The target was protein-L-isoaspartate O-methyltransferase from unclassified Alphaproteobacteria, possibly a single domain of it.

Target sequence: MSLNDDAFRAARLVLSLRRAGVSDQRLVEAIETTPRELFVPRAFVENAWDDIELPIDCGQSLTRPVMAGMMIQALDLRPHHRVLEIGCGSGYCTALLSRLSGAVFSMDRYRTLVAKAGETLERLGASGVVLALGDGRLGWPEEAPFDRIIVMGALEEPPDYLLAQLAPHGVGVMPLVRDGEQRLVRFERSGEGRLSETGLARTRFTPLQAGLAREL

Starting minibinder: MRKLSAEELRRAAYKALKFYLRIMNFDPKDVKYKSDSDKGTVTFSFTVKDDDGNDVPVTLTFTSKIDGGKRIETLTNDNGDVLLEIYRL

Predicted complex (target, then binder):
């Protein structure tokens, strides 16, 4: 007889989120009720709710759920927001974003990841999501402007072309490497178009690569 | 998920073409199109200049189809290469 260990594991993750300062009730509820096991490889289903990185296809990894929570909370999402996600990966953060905003545009350089994320999100019944194979450094100007931009790969300098796609009062959250240290950075665009930035937690994302993978 | 109207199909196709043209840095002046709403396709025809300045014909086909609970949009060339792929849920 199998107890409902998933509910217990979800509750433990919720406690970890709150301990890390992730307190936005809509976000915590979205994390608690999004079946994270759908986004992990079968070999790691028992670890789906643990706060660790997990491998996914194409040699990529699924971000720890507490880090995902911290990044999404820093975006300050509203239900009407249009969100650009660079690095859809397995589609887990895409699913969370779709529950918390009005439209999610998500991009990955790996065709395999985009196709699989699409299948997973369809099974979940997600809506308001557009996935594309593309070069994340170029953003998605045809769908710009975006109220929020989140980047799941490290950059060595602020990506001016991508940040230009933020709407007035838009917010971007992304890892940056400066002086050998990688930190999550929050950019905010004023009504006049000026960018300000705030350093957040240290992170360990892999570099955001240009172009498409494997000569699609 | 419902079948796109002829106008919706054309708009989606043209948006995909604009995305592709920007990536390739092409700016053709006279793009012709032919729609087939029943098949969910739009075929674009235009010319670009090669390195020697010669006009080279280009034909691209936008396809929109429904697969389960998602719409899959592709832009392909005459060789069948997929140039763009978009999933809408």
């Amino acid at each position: 007889m199998s107890l409902n260990d998933d509910a217990f594991r979800a509750a433990r993750l919720v406690l970890s989120l709150r301990r890390a300062g992730v307190s936005d009730q809509r976000l915590v509820e979205a994390i608690e009720t999004t079946p994270r096991e759908l986004f992990v490889p079968r070999a790691f289903v028992e670890n789906a709710w643990d706060d660790i990185e997990l491998p996914i296809d194409c040699g990529q990894s699924l971000t720890r759920p507490v880090m995902a929570g911290m990044m999404i909370q820093a975006l300050d999402l509203r239900p009407h927001h249009r969100v650009l996600e660079i690095g859809c990966g397995s589609g887990y953060c895409t699913a969370l974003l779709s529950r918390l905003s009005g439209a999610v545009f998500s991009m990955d350089r790996y065709r395999t990841l985009v196709a699989k994320a699409g299948e997973t999100l369809e099974r979940l019944g997600a809506s308001g999501v557009v996935l594309a194979l593309g070069d994340g450094r170029l953003g998605w100007p045809e769908e710009a402007p975006f109220d929020r931009i989140i980047v799941m790969g490290a950059l060595e300098e602020p990506p001016d072309y991508l940040l230009a796609q933020l709407a007035p009062h838009g917010v971007g959250v992304m890892p940056l490497v400066r002086d050998g240290e990688q930190r999550l950075v929050r950019f905010e665009r004023s009504g006049e178009g000026r960018l300000s930035e705030t350093g957040l937690a240290r992170t360990r994302f892999t570099p955001l690569q240009a172009g498409l993978a494997r000569e699609l | 998920m419902r079948k796109l109207s002829a106008e919706e199909l054309r708009r989606a196709a043209y948006k995909a073409l604009k995305f592709y043209l920007r990536i390739m840095n092409f700016d053709p002046k006279d793009v012709k199109y032919k729609s087939d709403s029943d098949k969910g396709t739009v075929t674009f025809s235009f010319t670009v200049k090669d390195d020697d300045g010669n006009d080279v014909p280009v034909t691209l086909t936008f396809t929109s189809k429904i697969d389960g609970g998602k719409r899959i949009e592709t832009l392909t060339n005459d060789n069948g290469d997929v140039l763009l792929e978009i999933y809408r849920l």

All structures and effects on binding described here were computed, and however believable, none was measured.

The first mutant changed the binder's Arg88 to Ile, at a strand position that rested against the target's Val130. Predicted binding held steady, and the starting design was kept. Isoleucine made the same contact, suggesting that the valine needed a hydrocarbon neighbour more than a positive charge.

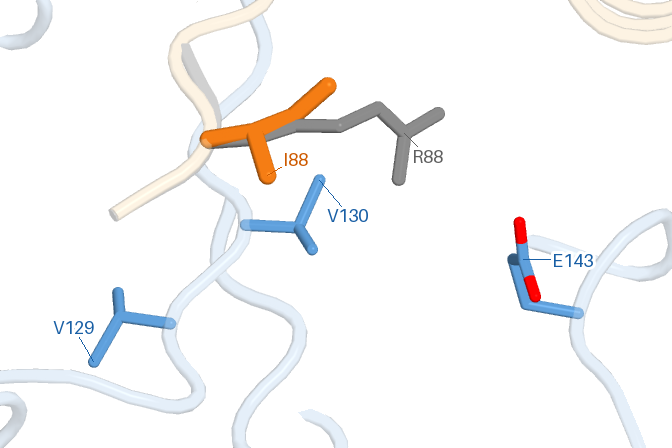
Arg88 to Ile, with the old side chain in gray, the new in orange and the target's Val129, Val130 and Glu143 in blue. Throughout, dashed lines are the polar contacts of just the one model drawn; only those that persist from model to model count as bonds in the text.

The next mutant combined Glu85 to Arg with Arg88 to His. Glu85 had formed a salt bridge with the target's Arg111 and a backbone hydrogen bond with its Leu133, while Arg88 lay on its Val130. A large predicted loss followed, and the binder could not be placed reliably. Repulsion between the new arginine and the target's Arg111 was a plausible cause, though the histidine may have contributed.

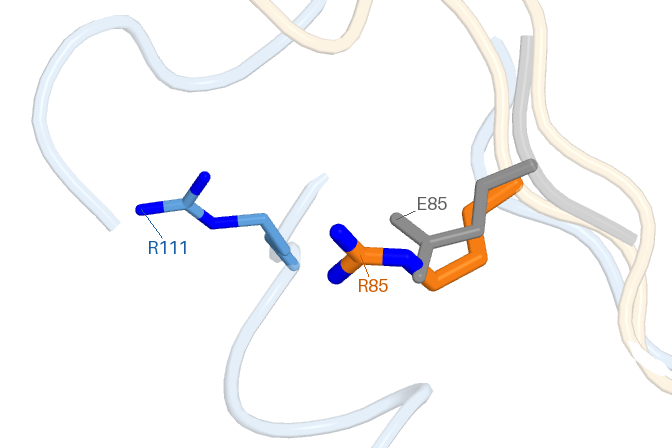
Glu85 to Arg, beside the target's Arg111.

Tyr87 to Val was then paired with Arg88 to Met. The tyrosine had touched the target's Val114, Ala115 and Leu131, with a backbone hydrogen bond to the last, and the arginine its Val130. The prediction was essentially unchanged, and neither change was kept. Val87 retained only the Leu131 contacts, and Met88 still covered the target's Val130. Strand pairing seemed to matter more here than the aromatic ring.

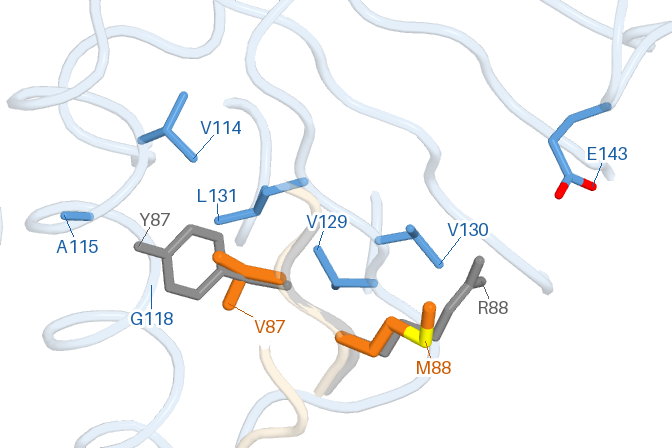
Tyr87 to Val and Arg88 to Met, with target residues including Val114, Ala115, Val130 and Leu131.

Arg88 to Asp again replaced the side chain over the target's Val130. The result was a large predicted loss, with no dependable model of the complex. Unlike arginine, isoleucine or methionine, aspartate offers little hydrocarbon to a valine, and its charge may have been repelled by the target's nearby Glu143.

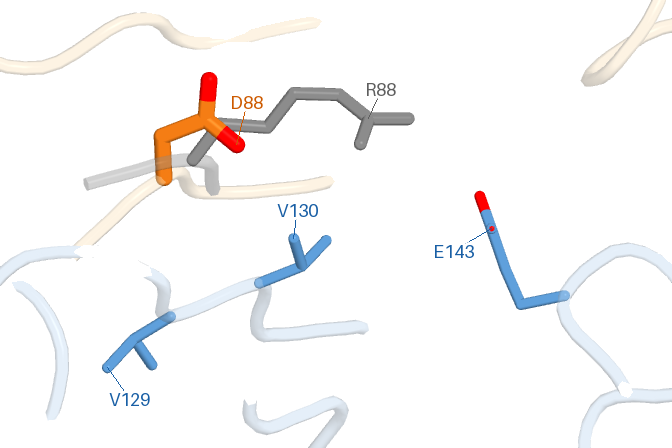
Arg88 to Asp, laid onto the earlier design's pose, with the target's Val129, Val130 and Glu143.

Another mutant joined Asp67 to Ser with Tyr87 to Val. Asp67 had only grazed the target's Glu122, whereas Tyr87 lay against its Val114, Ala115 and Leu131. With neither gain nor loss predicted, the starting design stayed. Ser67 remained marginal, and Val87 again held only the target's Leu131. In both valine mutants, the binder's Leu89 left that leucine and its Lys70 reached the target's Gly118, so small adjustments may have accommodated the missing ring.

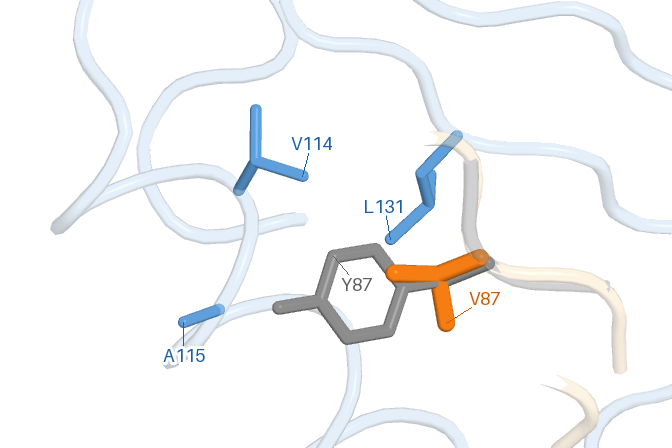
Tyr87 to Val, with the target's Val114, Ala115 and Leu131.

Lys70 to Leu and Glu85 to Lys together altered the binder's salt-bridge partners for the target's Glu122 and Arg111, respectively. This mutant showed a predicted loss. Leu70 merely leaned on the glutamate, and Lys85 kept just the backbone bond to the target's Leu133. The missing charge pairs probably explained it, although their shares could not be separated.

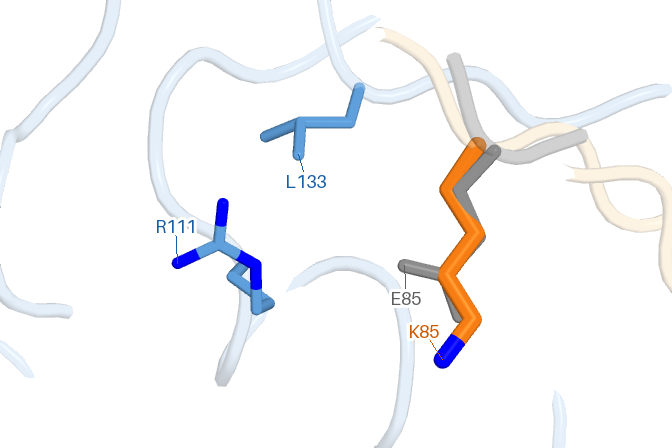
Glu85 to Lys, with the target's Arg111 and Leu133.

Phe26 to Lys changed a binder loop residue that had no consistent contact with the target. It brought a predicted gain and became the best design so far. Lys26 made no lasting contact either, but the binder's Glu85 now packed against the target's Arg111, and its Ile86 against the target's Ala132. Any effect was presumably indirect, perhaps through how the loop settled.

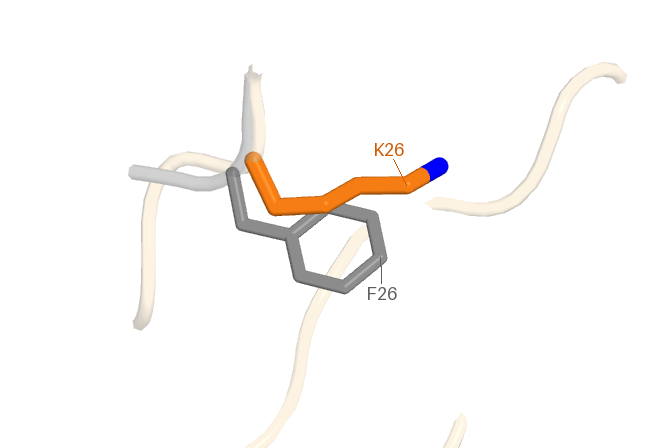
Phe26 to Lys, with the old binder laid onto the new pose and no target residue near enough to draw.

On that background, Phe19 to Met replaced a helix residue touching the target's Met107, Trp140 and Glu142. The prediction came out level, and phenylalanine stayed. Methionine lost the first contact but kept the other two, so a long, flexible hydrophobic side chain apparently could stand in for the ring.

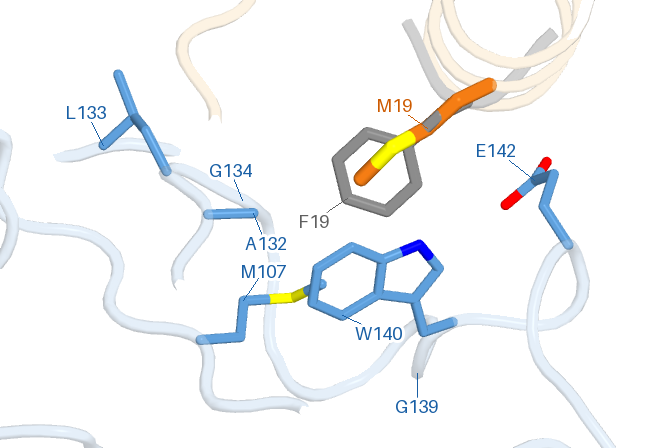
Phe19 to Met, with target residues including Met107, Trp140 and Glu142.

Asp67 to Glu came with Leu84 to Gly. These binder strand residues had only brushed the target's Glu122 and Leu133, respectively. The pair gave a large predicted gain and was carried forward. Glu67 stayed peripheral and Gly84 had no stable contact, but the binder's Tyr20 now packed against the target's Leu133 and hydrogen-bonded to its backbone. The binder's Ile23 also gained the target's Gly134 while losing its Leu138. Removing the leucine may have made room for the helix, though neither change was tested alone.

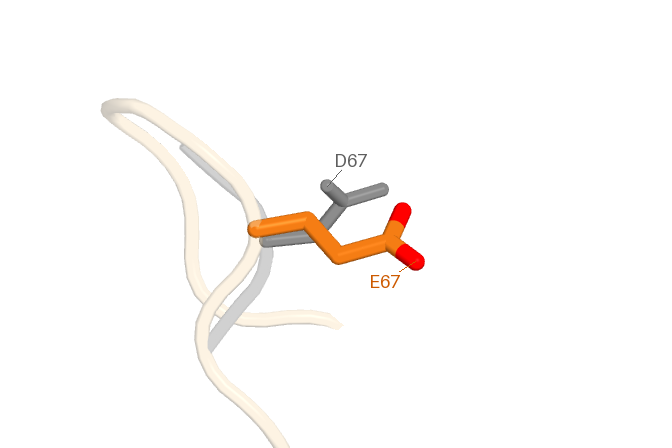
Asp67 to Glu, with no target residue near enough to draw.

Arg22 to Leu and Tyr87 to Met were tried next. Arg22 had lain on the target's Pro141 and formed a salt bridge with its Glu142, while Tyr87 covered its Val114 and Ala115. The predicted loss was large, and both changes were dropped. Met87 preserved the tyrosine's contacts, but Leu22 touched the target's Leu138 and Pro141 without the salt bridge. The binder's Phe19 also lost the target's Glu142, and its Tyr20 lost the target's Leu133. This pointed toward position 22 without isolating it.

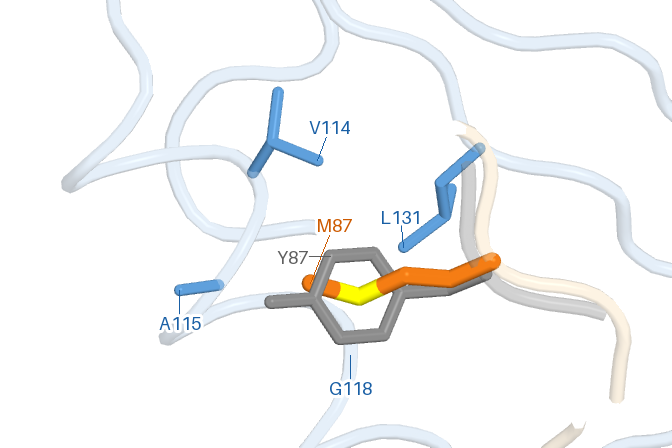
Tyr87 to Met, with the target's Val114, Ala115, Gly118 and Leu131.

Phe19 to Val was combined with Leu83 to Val. Phe19 by then spanned the target's Met107, Ala132, Gly134, Trp140 and Glu142, whereas Leu83 skimmed its Leu133 and Leu212. A predicted loss left the best design so far in place. Val19 reached only the glutamate, Val83 touched nothing consistently, and the binder's Tyr20 lost its hold. Valine was probably too short to fill a space that methionine had served, though the change at 83 may also have counted.

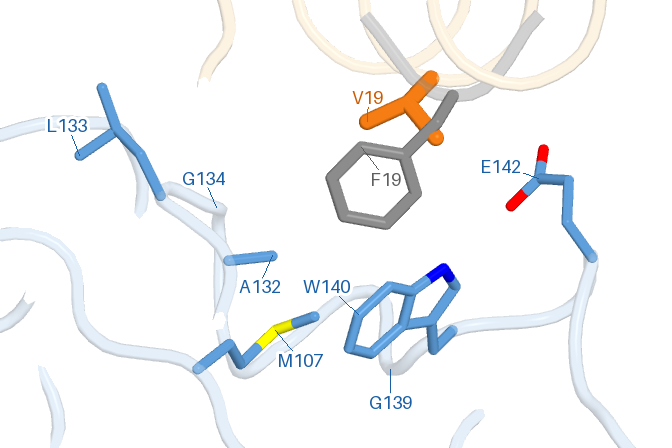
Phe19 to Val, with target residues including Met107, Ala132, Gly134, Trp140 and Glu142.

Leu89 to Glu altered the binder's C-terminal residue, which had nestled against the target's Leu121, Glu122 and Val129 and made backbone hydrogen bonds to its Gly128 and Val129. This change alone caused a large predicted loss, leaving the binder's placement uncertain. A carboxylate probably fitted poorly in a largely hydrophobic site bordered by another glutamate.

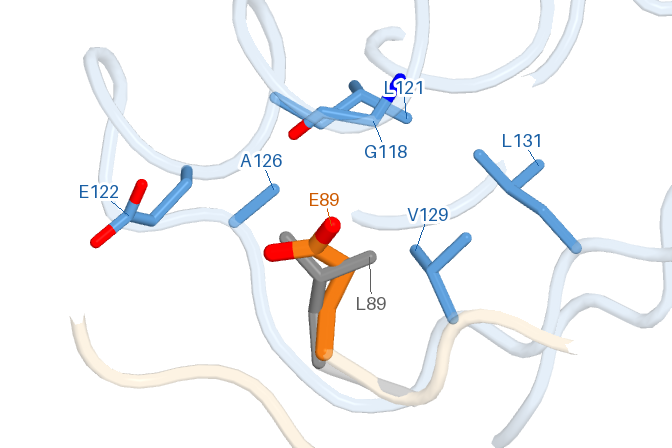
Leu89 to Glu, with target residues including Leu121, Glu122, Val129 and Leu131.

Arg22 to His and Ile23 to Phe changed neighbours on the binder's helix. The arginine had engaged the target's Pro141 and Glu142, and the isoleucine its Gly134, Asp135 and Leu212. The mutant was set aside after a large predicted loss. His22 hydrogen-bonded to the target's Tyr161 but lacked the salt bridge, and Phe23 gained the target's Leu138 and Gly211 while leaving its Gly134. The contacts of the binder's Tyr20 vanished again, suggesting that the missing charge, the added bulk or both had unsettled the helix.

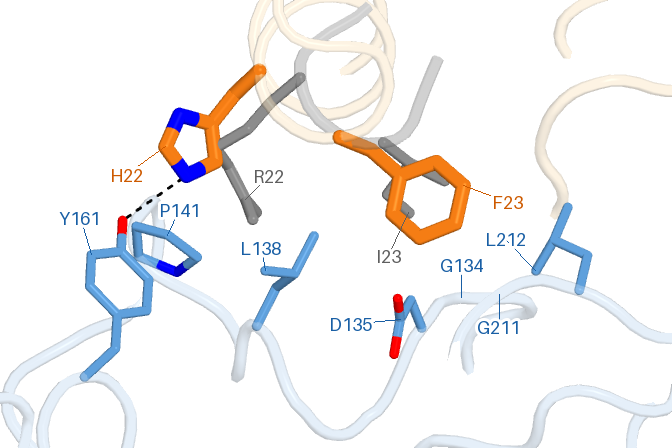
Arg22 to His and Ile23 to Phe, with target residues including Gly134, Leu138, Pro141, Tyr161 and Leu212.

Glu67 to Met replaced a binder residue at the fringe of the target's Glu122. No real difference was predicted, and glutamate was retained. Methionine was just as marginal. This tolerance hinted that Leu84 to Gly had supplied most of the earlier gain.

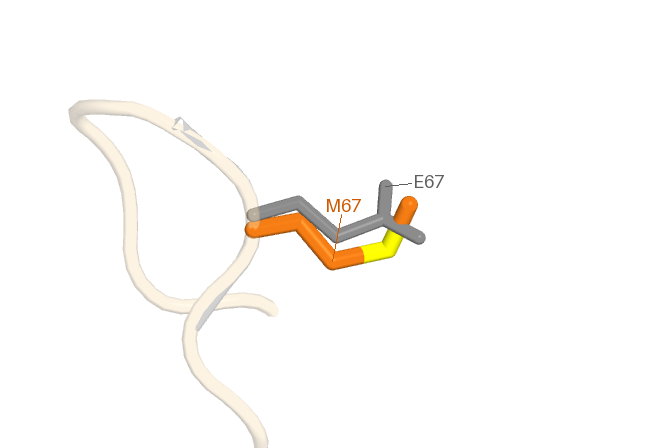
Glu67 to Met, with no target residue near enough to draw.

Ile23 to Leu reshaped the side chain lying against the target's Gly134, Asp135 and Leu212. It produced a predicted loss and was not adopted. Leucine no longer reached the glycine, and the binder's Tyr20 and Ile86 stopped packing against the target's Leu133 and Ala132, respectively. Since the two side chains are the same size, isoleucine's branch near the backbone probably made the better fit.

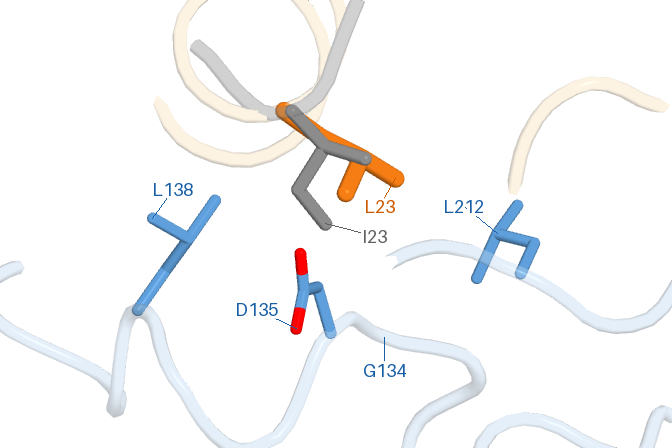
Ile23 to Leu, with the target's Gly134, Asp135, Leu138 and Leu212.

The best design overall carried Phe26 to Lys, Asp67 to Glu and Leu84 to Gly. It showed a large predicted gain over the start, with a confidently modelled interface.

Final sequence: MRKLSAEELRRAAYKALKFYLRIMNKDPKDVKYKSDSDKGTVTFSFTVKDDDGNDVPVTLTFTSKIEGGKRIETLTNDNGDVLGEIYRL

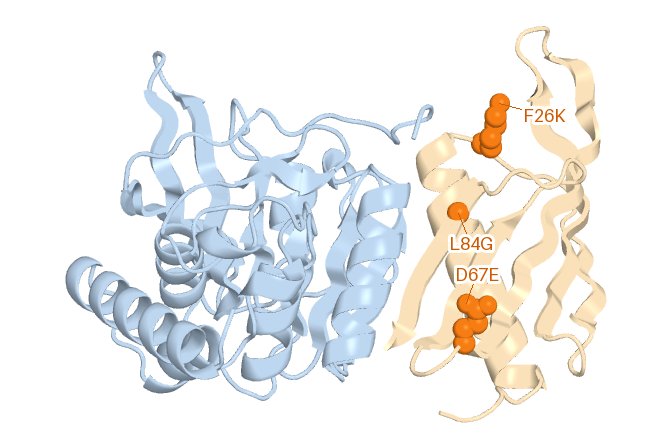
The final complex, with the target in pale blue, the binder in pale orange and the side chains that differ from the start as orange spheres.

The predictions favored a binder strand paired through positions 85, 87 and 89 with the target's backbone from Gly128 to Leu133. Along it, they favored glutamate at 85 for the target's Arg111, a side chain with ample hydrocarbon at 88 over its Val130, and leucine at 89 by its Leu121 and Val129. Position 87 accepted tyrosine or valine. Lysine at 70 complemented the target's Glu122.

On the binder's helix, they favored a large hydrophobic residue at 19 against the target's Trp140, tyrosine at 20 reaching its Leu133, arginine at 22 for its Glu142, and isoleucine at 23 against its Gly134. The binder's Lys15 paired with the target's Glu143 but was never varied. Lysine at 26 and probably glycine at 84 seemed to help indirectly, while 67 was permissive.

The predictions argued against acidic residues at 88 or 89 and leucine at 23. Less certainly, because these changes came in pairs, they also disfavored a positive charge at 85, a short side chain at 19, phenylalanine at 23 and giving up the salt bridges at 22 or 70.